# A helical minibinder on the surface of a histidine kinase

The surface this binder covers, on a histidine kinase from Alphaproteobacteria, is mostly helical. A long helix presents leucine, methionine and other nonpolar side chains among charged ones, and beside it lie another helix and an arginine-bearing loop.

The target sequence, which may be a single domain of the kinase: MIVADILKNKGSSVTMVRPDETALDLSERLRAERIGAAIVSADGHAVDGIISERDLAYGLAAHASRLPTVPVASLMTKVVVFCSPDDPINDVMGVMTQKRIRHLPVKDGDDLVGLISIGDVLKLRLSEMKLEADVLLDYVRVQR

The starting design, an 87-residue minibinder: MKREEAFREAEELYKELSKKYDVEPELSFAVAILYMLAAPRLKDEERIDELERFLEKIMEEVSRNPDDAYEIMLAALDEFERRFLEQ

Backbone model:
Amino acid sequence: MIVADILKNKGSSVTMVRPDETALDLSERLRAERIGAAIVSADGHAVDGIISERDLAYGLAAHASRLPTVPVASLMTKVVVFCSPDDPINDVMGVMTQKRIRHLPVKDGDDLVGLISIGDVLKLRLSEMKLEADVLLDYVRVQR
Amino acid sequence: MKREEAFREAEELYKELSKKYDVEPELSFAVAILYMLAAPRLKDEERIDELERFLEKIMEEVSRNPDDAYEIMLAALDEFERRFLEQ
């Protein structure tokens, strides 16, 4: 299974927020859309960073009562790792665990086509393992 | 372990762990999938007991560290494959 399989089920729309939006604006957006992360983009096209619920949690520790007014740009991850729709899920799983990345933007050439989470990867990986388990059980039945 | 028994044991494991640990249902289900994948391959009860202890340890760690639950589960999948599927 590949990254494109996640996008097929989840959809390819990507939530973007501006670098000058506040942490409060972000938290309202994440809650309203029921998502854990967003792409930060000043122009709506380039990826300036990625920001997540975890960044908000760390931001609370750093800024306390000031957090609601802190700009997204001050909280975001600026060094963004990308994946491709054709990437095998096992490779993506390795990158996410090794680099401790919870969200990966998906690029097809220059086009941002999705944002996948560690939960999405886990769900797909477990689906692969379930298929292997079902095949093993069929093999045992045939040998009877 | 016979195939029909593995299905029943995995279902019971899912129910038991879902009651015992306050974790996302998906993670309890993941543990059941791992049991079904490994248990028919294991030759003796000592290895089955090892599998069960490994799976319960995952749930303990996930429950204790809910903010890191998915990272813990993904890392555990690598160890699971090495310990239970390669032999």

All structures here are computer models, and every effect on binding is predicted from them rather than measured. Each mutant is made from the current lead and compared with it, beginning with the starting design.

## E81A

E81A, in the binder's fourth helix, leaves predicted binding about the same. The starting design has no reliable placement on the target, so Glu81 has no contacts to compare. Ala81 only grazes the target's Met129, and the change is not kept.

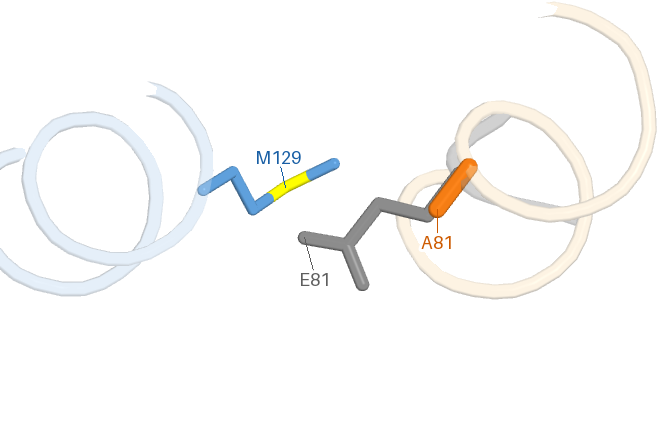
E81A near the target's Met129, with the old side chain gray, the new one orange and target residues blue. Only one of the repeated predictions is pictured each time, with dashes for its possible hydrogen bonds; the discussion ignores those that don't recur across predictions.

## R3K

With R3K, in the binder's first helix, the prediction hardly moves. Lysine keeps the positive charge and flexibility of arginine, and the binder's position is uncertain with either. Arg3 stays.

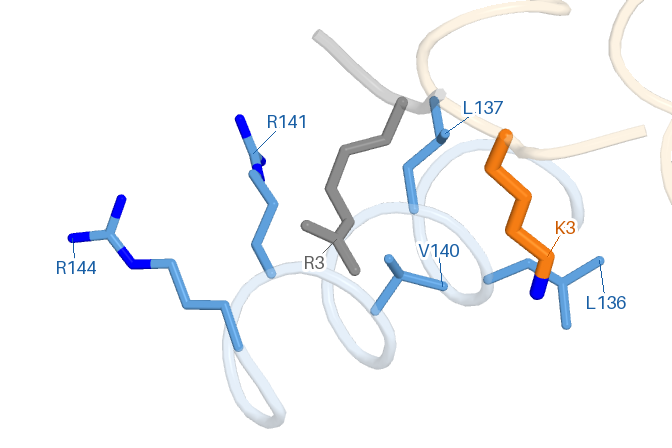
R3K with the target's Leu136, Leu137 and Val140.

## E26D

E26D shortens an acidic side chain in the binder's second helix, and the modelled interaction is essentially unchanged. Asp26 brushes the target's Lys123 and Leu126, apparently too lightly to matter, and the change is dropped.

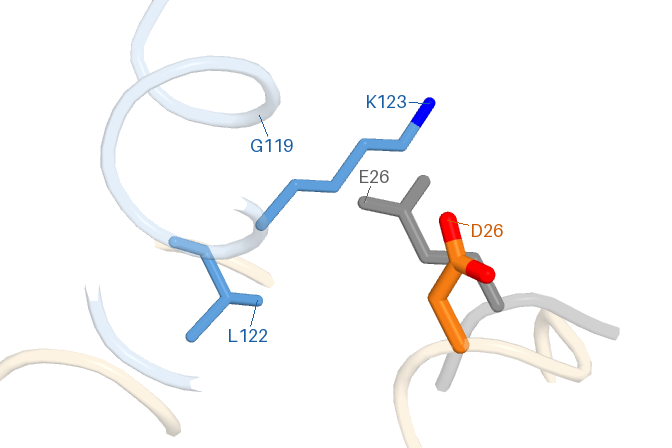
E26D with the target's Gly119, Leu122 and Lys123.

## M73T

M73T comes out behind in the prediction. Threonine is shorter, more polar and less suited to a helix than methionine, which could unsettle the binder's fourth helix. Neither version docks reliably, however, so contacts cannot explain the loss.

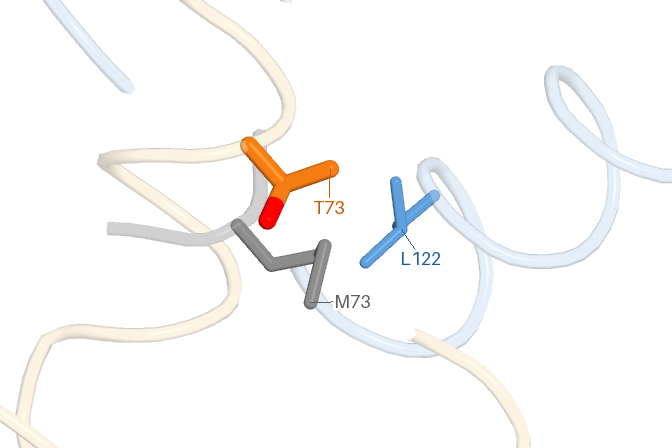
M73T beside the target's Leu122.

## L77A

Predicted binding is reduced by L77A, also in the fourth helix. Alanine removes most of the leucine's nonpolar surface, but with no settled placement before or after, there is no particular contact to blame.

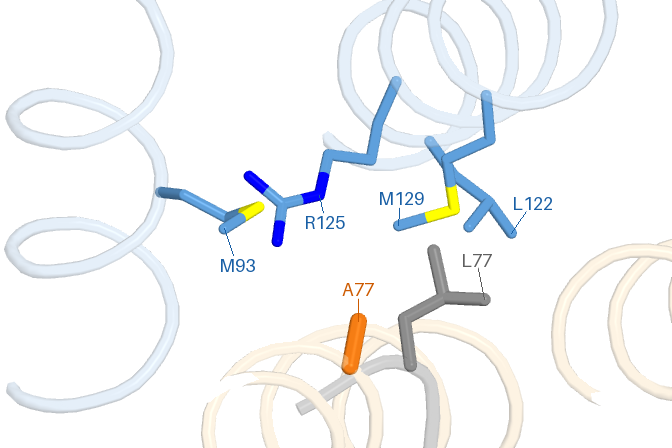
L77A with the target's Met93, Leu122, Arg125 and Met129.

## R3M

R3M finishes level with the current lead in the prediction. The binder's Met3 rests against the target's Leu136 and Val140, a reasonable match of nonpolar groups. That contact brings no evident advantage, and the change is left behind.

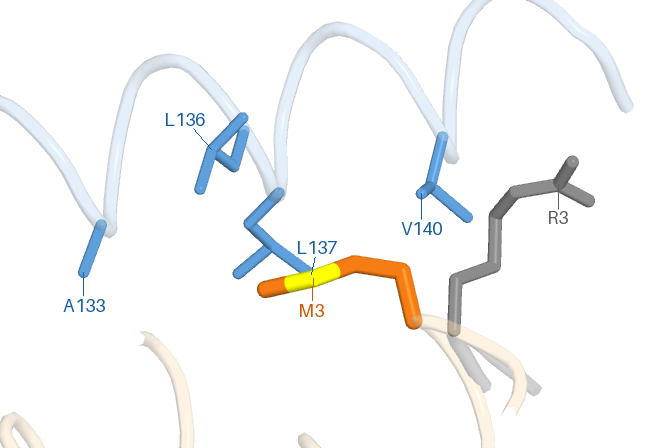
R3M with the target's Ala133, Leu136, Leu137 and Val140.

## L77E and E81W

The modelled interaction gets weaker when L77E and E81W are made together. The binder's fourth helix gains a charge at one position and trades a charge for a large ring a turn later. Its placement remains unresolved, and the two effects cannot be separated.

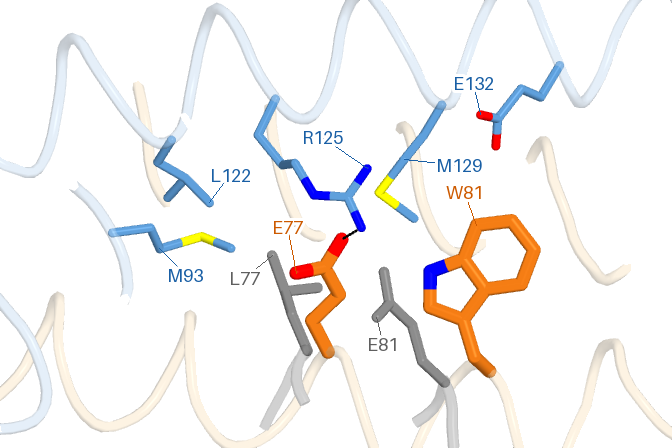
L77E and E81W with the target's Arg125, Met129 and Glu132.

## R3W

R3W makes no appreciable difference to predicted binding. Like methionine, the binder's Trp3 lies against the target's Leu136 and Val140. Lysine, methionine and tryptophan all fare about as well as arginine, suggesting that this position is not what limits the starting design.

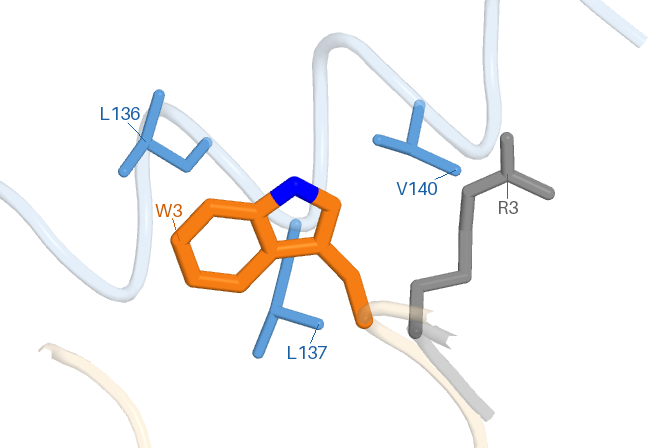
R3W with the target's Leu136, Leu137 and Val140.

## L77F

The L77F mutant falls behind in the prediction, and it has no dependable docking arrangement to inspect. Both a smaller and a larger nonpolar residue do worse at binder position 77, so leucine's particular shape may matter.

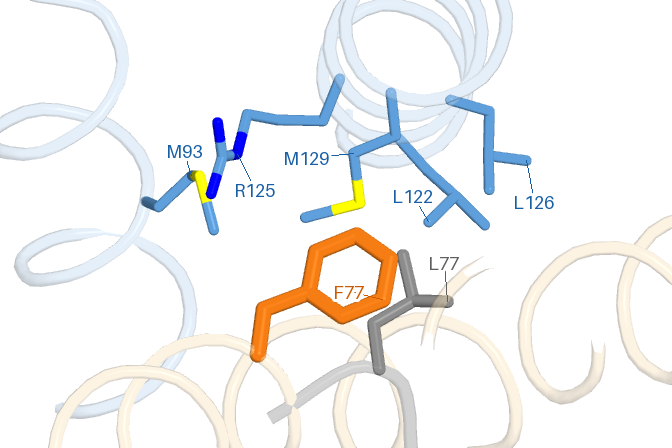
L77F with the target's Leu122, Arg125, Leu126 and Met129.

## L37M

Predicted binding holds steady with L37M, in the binder's second helix. A branched nonpolar side chain becomes a flexible one of similar size, and the binder still finds no definite seat on the target. The change is not kept.

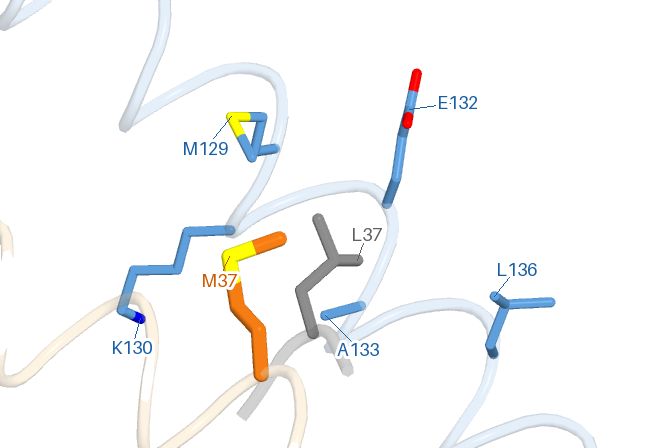
L37M with the target's Met129, Lys130 and Ala133.

## E5R

E5R reverses a charge in the binder's first helix and leaves the modelled interaction much as it was. Arg5 makes no consistent contact with the target, which probably explains the indifference. The starting design remains the current lead.

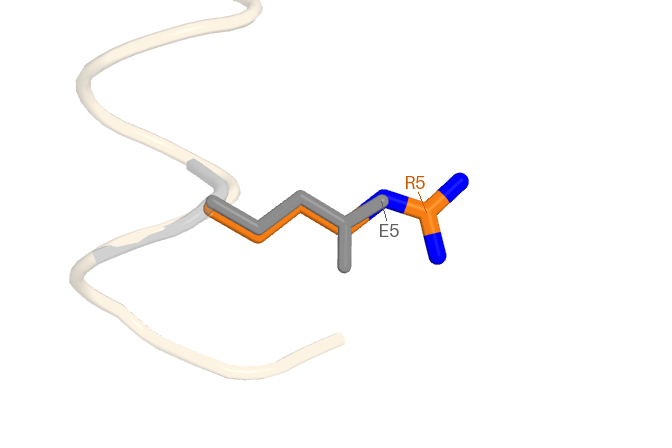
E5R, with no target residue near enough to be drawn.

## L74F

L74F, in the binder's fourth helix, comes out far ahead in the prediction. Where the Leu74 design has no reliable placement, Phe74 settles against the target's Met93 and Thr97 on one helix and Ile118, Val121 and Leu122 on the other. The broad ring plausibly fills this largely nonpolar patch better than leucine and anchors the binder. This mutant becomes the current lead.

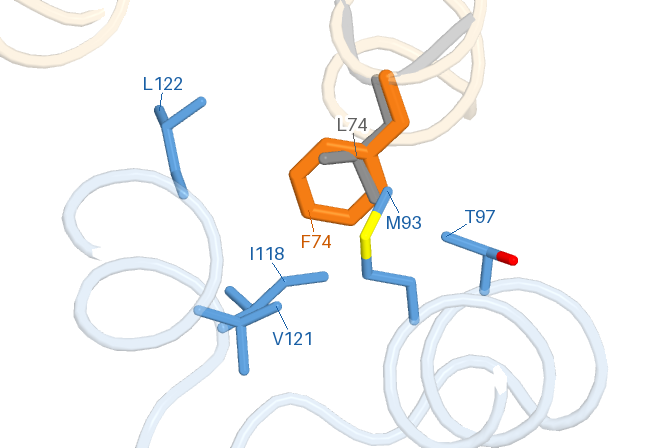
L74F with the target's Met93, Thr97, Ile118, Val121 and Leu122.

## F74Y and E81Y

Together, F74Y and E81Y make the modelled interaction much weaker. In the current lead, Phe74 occupies the nonpolar patch, while Glu81 forms a salt bridge with the target's Arg125 and leans on its Met129. The mutant loses its defined placement altogether. Burying a tyrosine hydroxyl without a partner could be costly, as could losing the salt bridge, but neither change is tested alone.

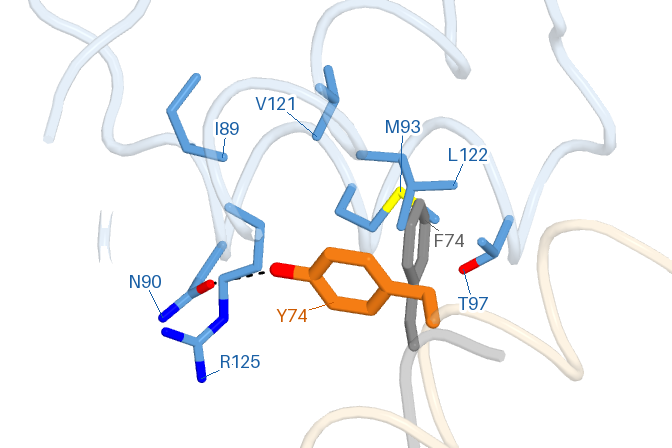
F74Y with the target's Met93, Thr97, Val121 and Leu122.

## Y70E and L85D

Predicted binding drops sharply with Y70E and L85D. Beforehand, the binder's Tyr70 covers the target's Ile118 and Leu122, and its Leu85 just reaches the target's Met129. Afterwards the binder cannot be placed with confidence. Both changes put carboxylates where nonpolar target surface lay, a likely mismatch, though their shares of the loss are unknown.

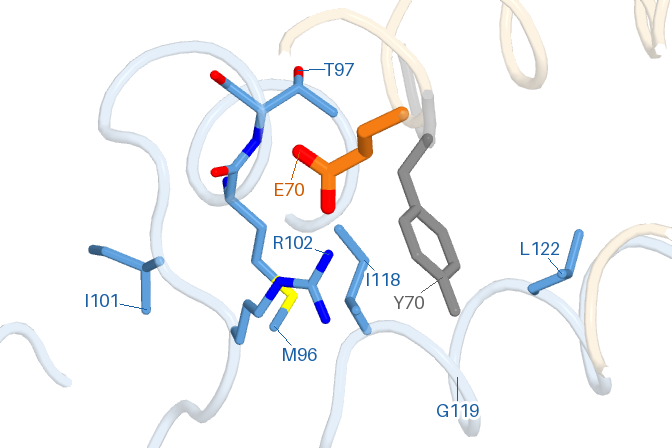
Y70E overlaid on the current lead's placement, with the target's Arg102, Ile118 and Leu122.

## L37I

L37I improves predicted binding. The binder's Ile37 sits against the target's Met129 and Lys130, just as Leu37 does, so the contact partners do not explain the gain. Isoleucine branches closer to the backbone and may fit a little differently. The current lead now carries L37I and L74F.

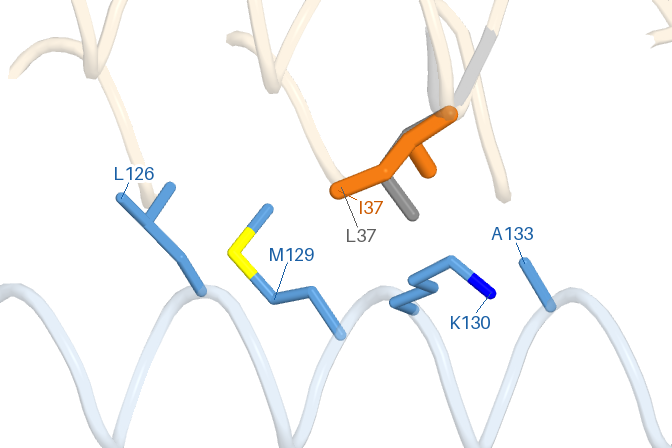
L37I with the target's Leu126, Met129, Lys130 and Ala133.

## L34R and E71L

The mutant with L34R and E71L lands far behind in the prediction. In the current lead, Leu34 meets the target's Leu126, while Glu71 touches the target's Thr97 and pairs with its Arg100 and Arg102. The changes put a charge at a nonpolar contact and remove one beside the basic loop, and no reliable docking survives. Either or both could be responsible.

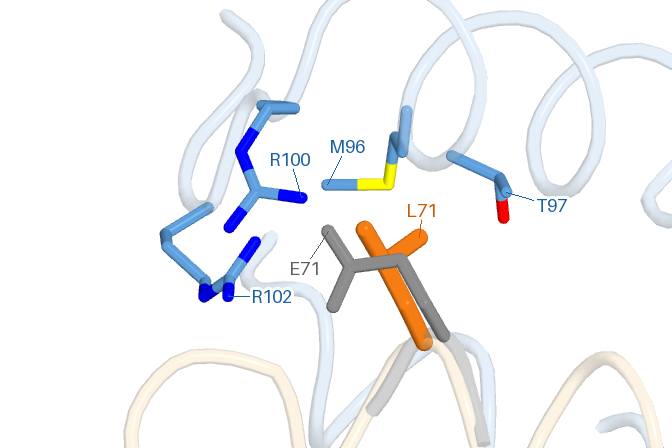
E71L overlaid on the current lead's placement, with the target's Thr97, Arg100 and Arg102.

## Y70W and E81N

Combining Y70W with E81N leaves predicted binding about unchanged. The binder's Trp70 keeps tyrosine's contacts with the target's Ile118 and Leu122 and extends to Gly119. Its Asn81 has no steady partner, giving up both the salt bridge to the target's Arg125 and a close approach to the like-charged Glu132.

Elsewhere, the binder's Glu24, Ala30 and Phe74 pick up the target's Arg102, Leu122 and Val121 respectively, the last a contact seen earlier but missing in the current lead. The binder's Glu71 loses its bridge to Arg100. Gains and losses may cancel, and the current lead stands.

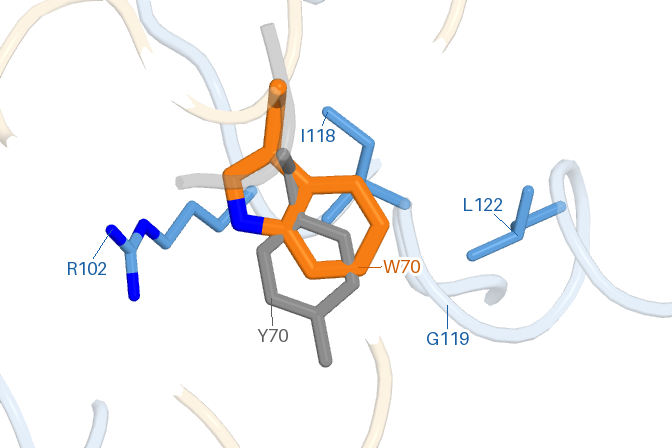
Y70W with the target's Arg102, Ile118, Gly119 and Leu122.

## R41L and Y70W

The modelled interaction gets stronger with R41L and Y70W. Arg41, in the binder's second helix, only skims the target's Ala133, whereas Leu41 nestles against Ala133, Leu136 and Leu137, a nonpolar stretch suited to leucine. Trp70 again adds the target's Gly119 to its contacts with Ile118 and Leu122.

The gains at the binder's Glu24, Ala30 and Phe74 recur, while its Glu71 and Met73 lose the target's Arg100 and Leu122 respectively. Leu41 is a tempting explanation, but this mutant also retains Glu81, unlike the previous one, so neither change is isolated. Both are carried forward.

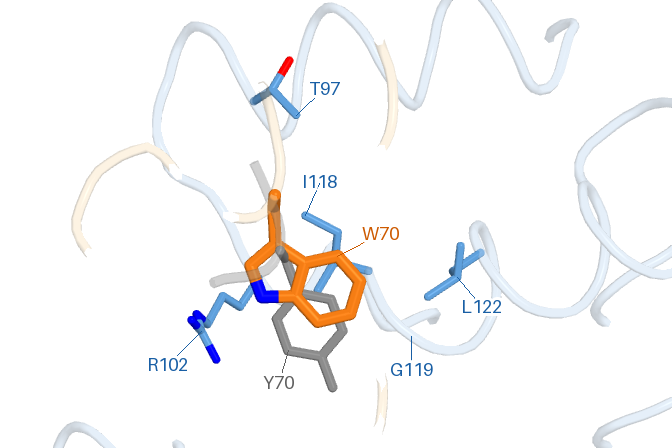
Y70W with the target's Thr97, Arg102, Ile118, Gly119 and Leu122.

## The design with L37I, R41L, Y70W and L74F

The best design overall carries L37I, R41L, Y70W and L74F. It comes out far ahead of the start in the prediction, with a confidently modelled interface.

Its sequence: MKREEAFREAEELYKELSKKYDVEPELSFAVAILYMIAAPLLKDEERIDELERFLEKIMEEVSRNPDDAWEIMFAALDEFERRFLEQ

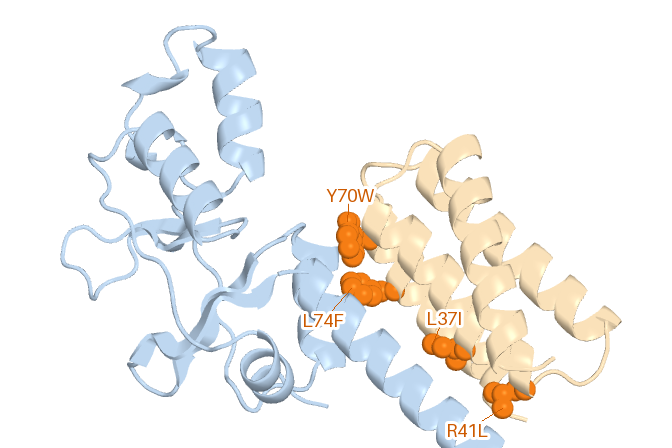
The whole final complex, with the target pale blue, the binder pale orange and the side chains that differ from the start as orange spheres.

## What this target wants from a binder

The predictions favor a nonpolar face built from the binder's second and fourth helices. The clearest preference is phenylalanine at position 74, against the target's Met93, Thr97, Ile118, Val121 and Leu122. An aromatic residue at binder position 70 covers the target's Ile118 and Leu122, while leucine at 77, preferred over alanine and phenylalanine in the starting design, meets Arg125 and Met129.

Along the target's long helix, the models favor isoleucine at binder position 37, against Met129 and Lys130. Leucine at 41, tested only alongside Trp70, covers the target's Ala133, Leu136 and Leu137. The binder's Ile33 and Leu34 rest on Leu126, and its Phe80 and Leu85 on Met129.

Complementary charges border this face. The binder's Glu24 pairs with the target's Arg102, Asp68 with Arg100, Asp78 and Glu81 with Arg125, and Arg3 with Asp134 and Asp138, although none of these bridges is shown individually to be necessary.

The predictions argue against charges on the nonpolar face, as at binder positions 34, 70, 77 and 85, against a hydroxyl on the ring at 74, and against removing the acid at 71. Each of those warnings comes from paired changes and is less certain than the preferences for Phe74 and Ile37, which each improve predicted binding as a single change.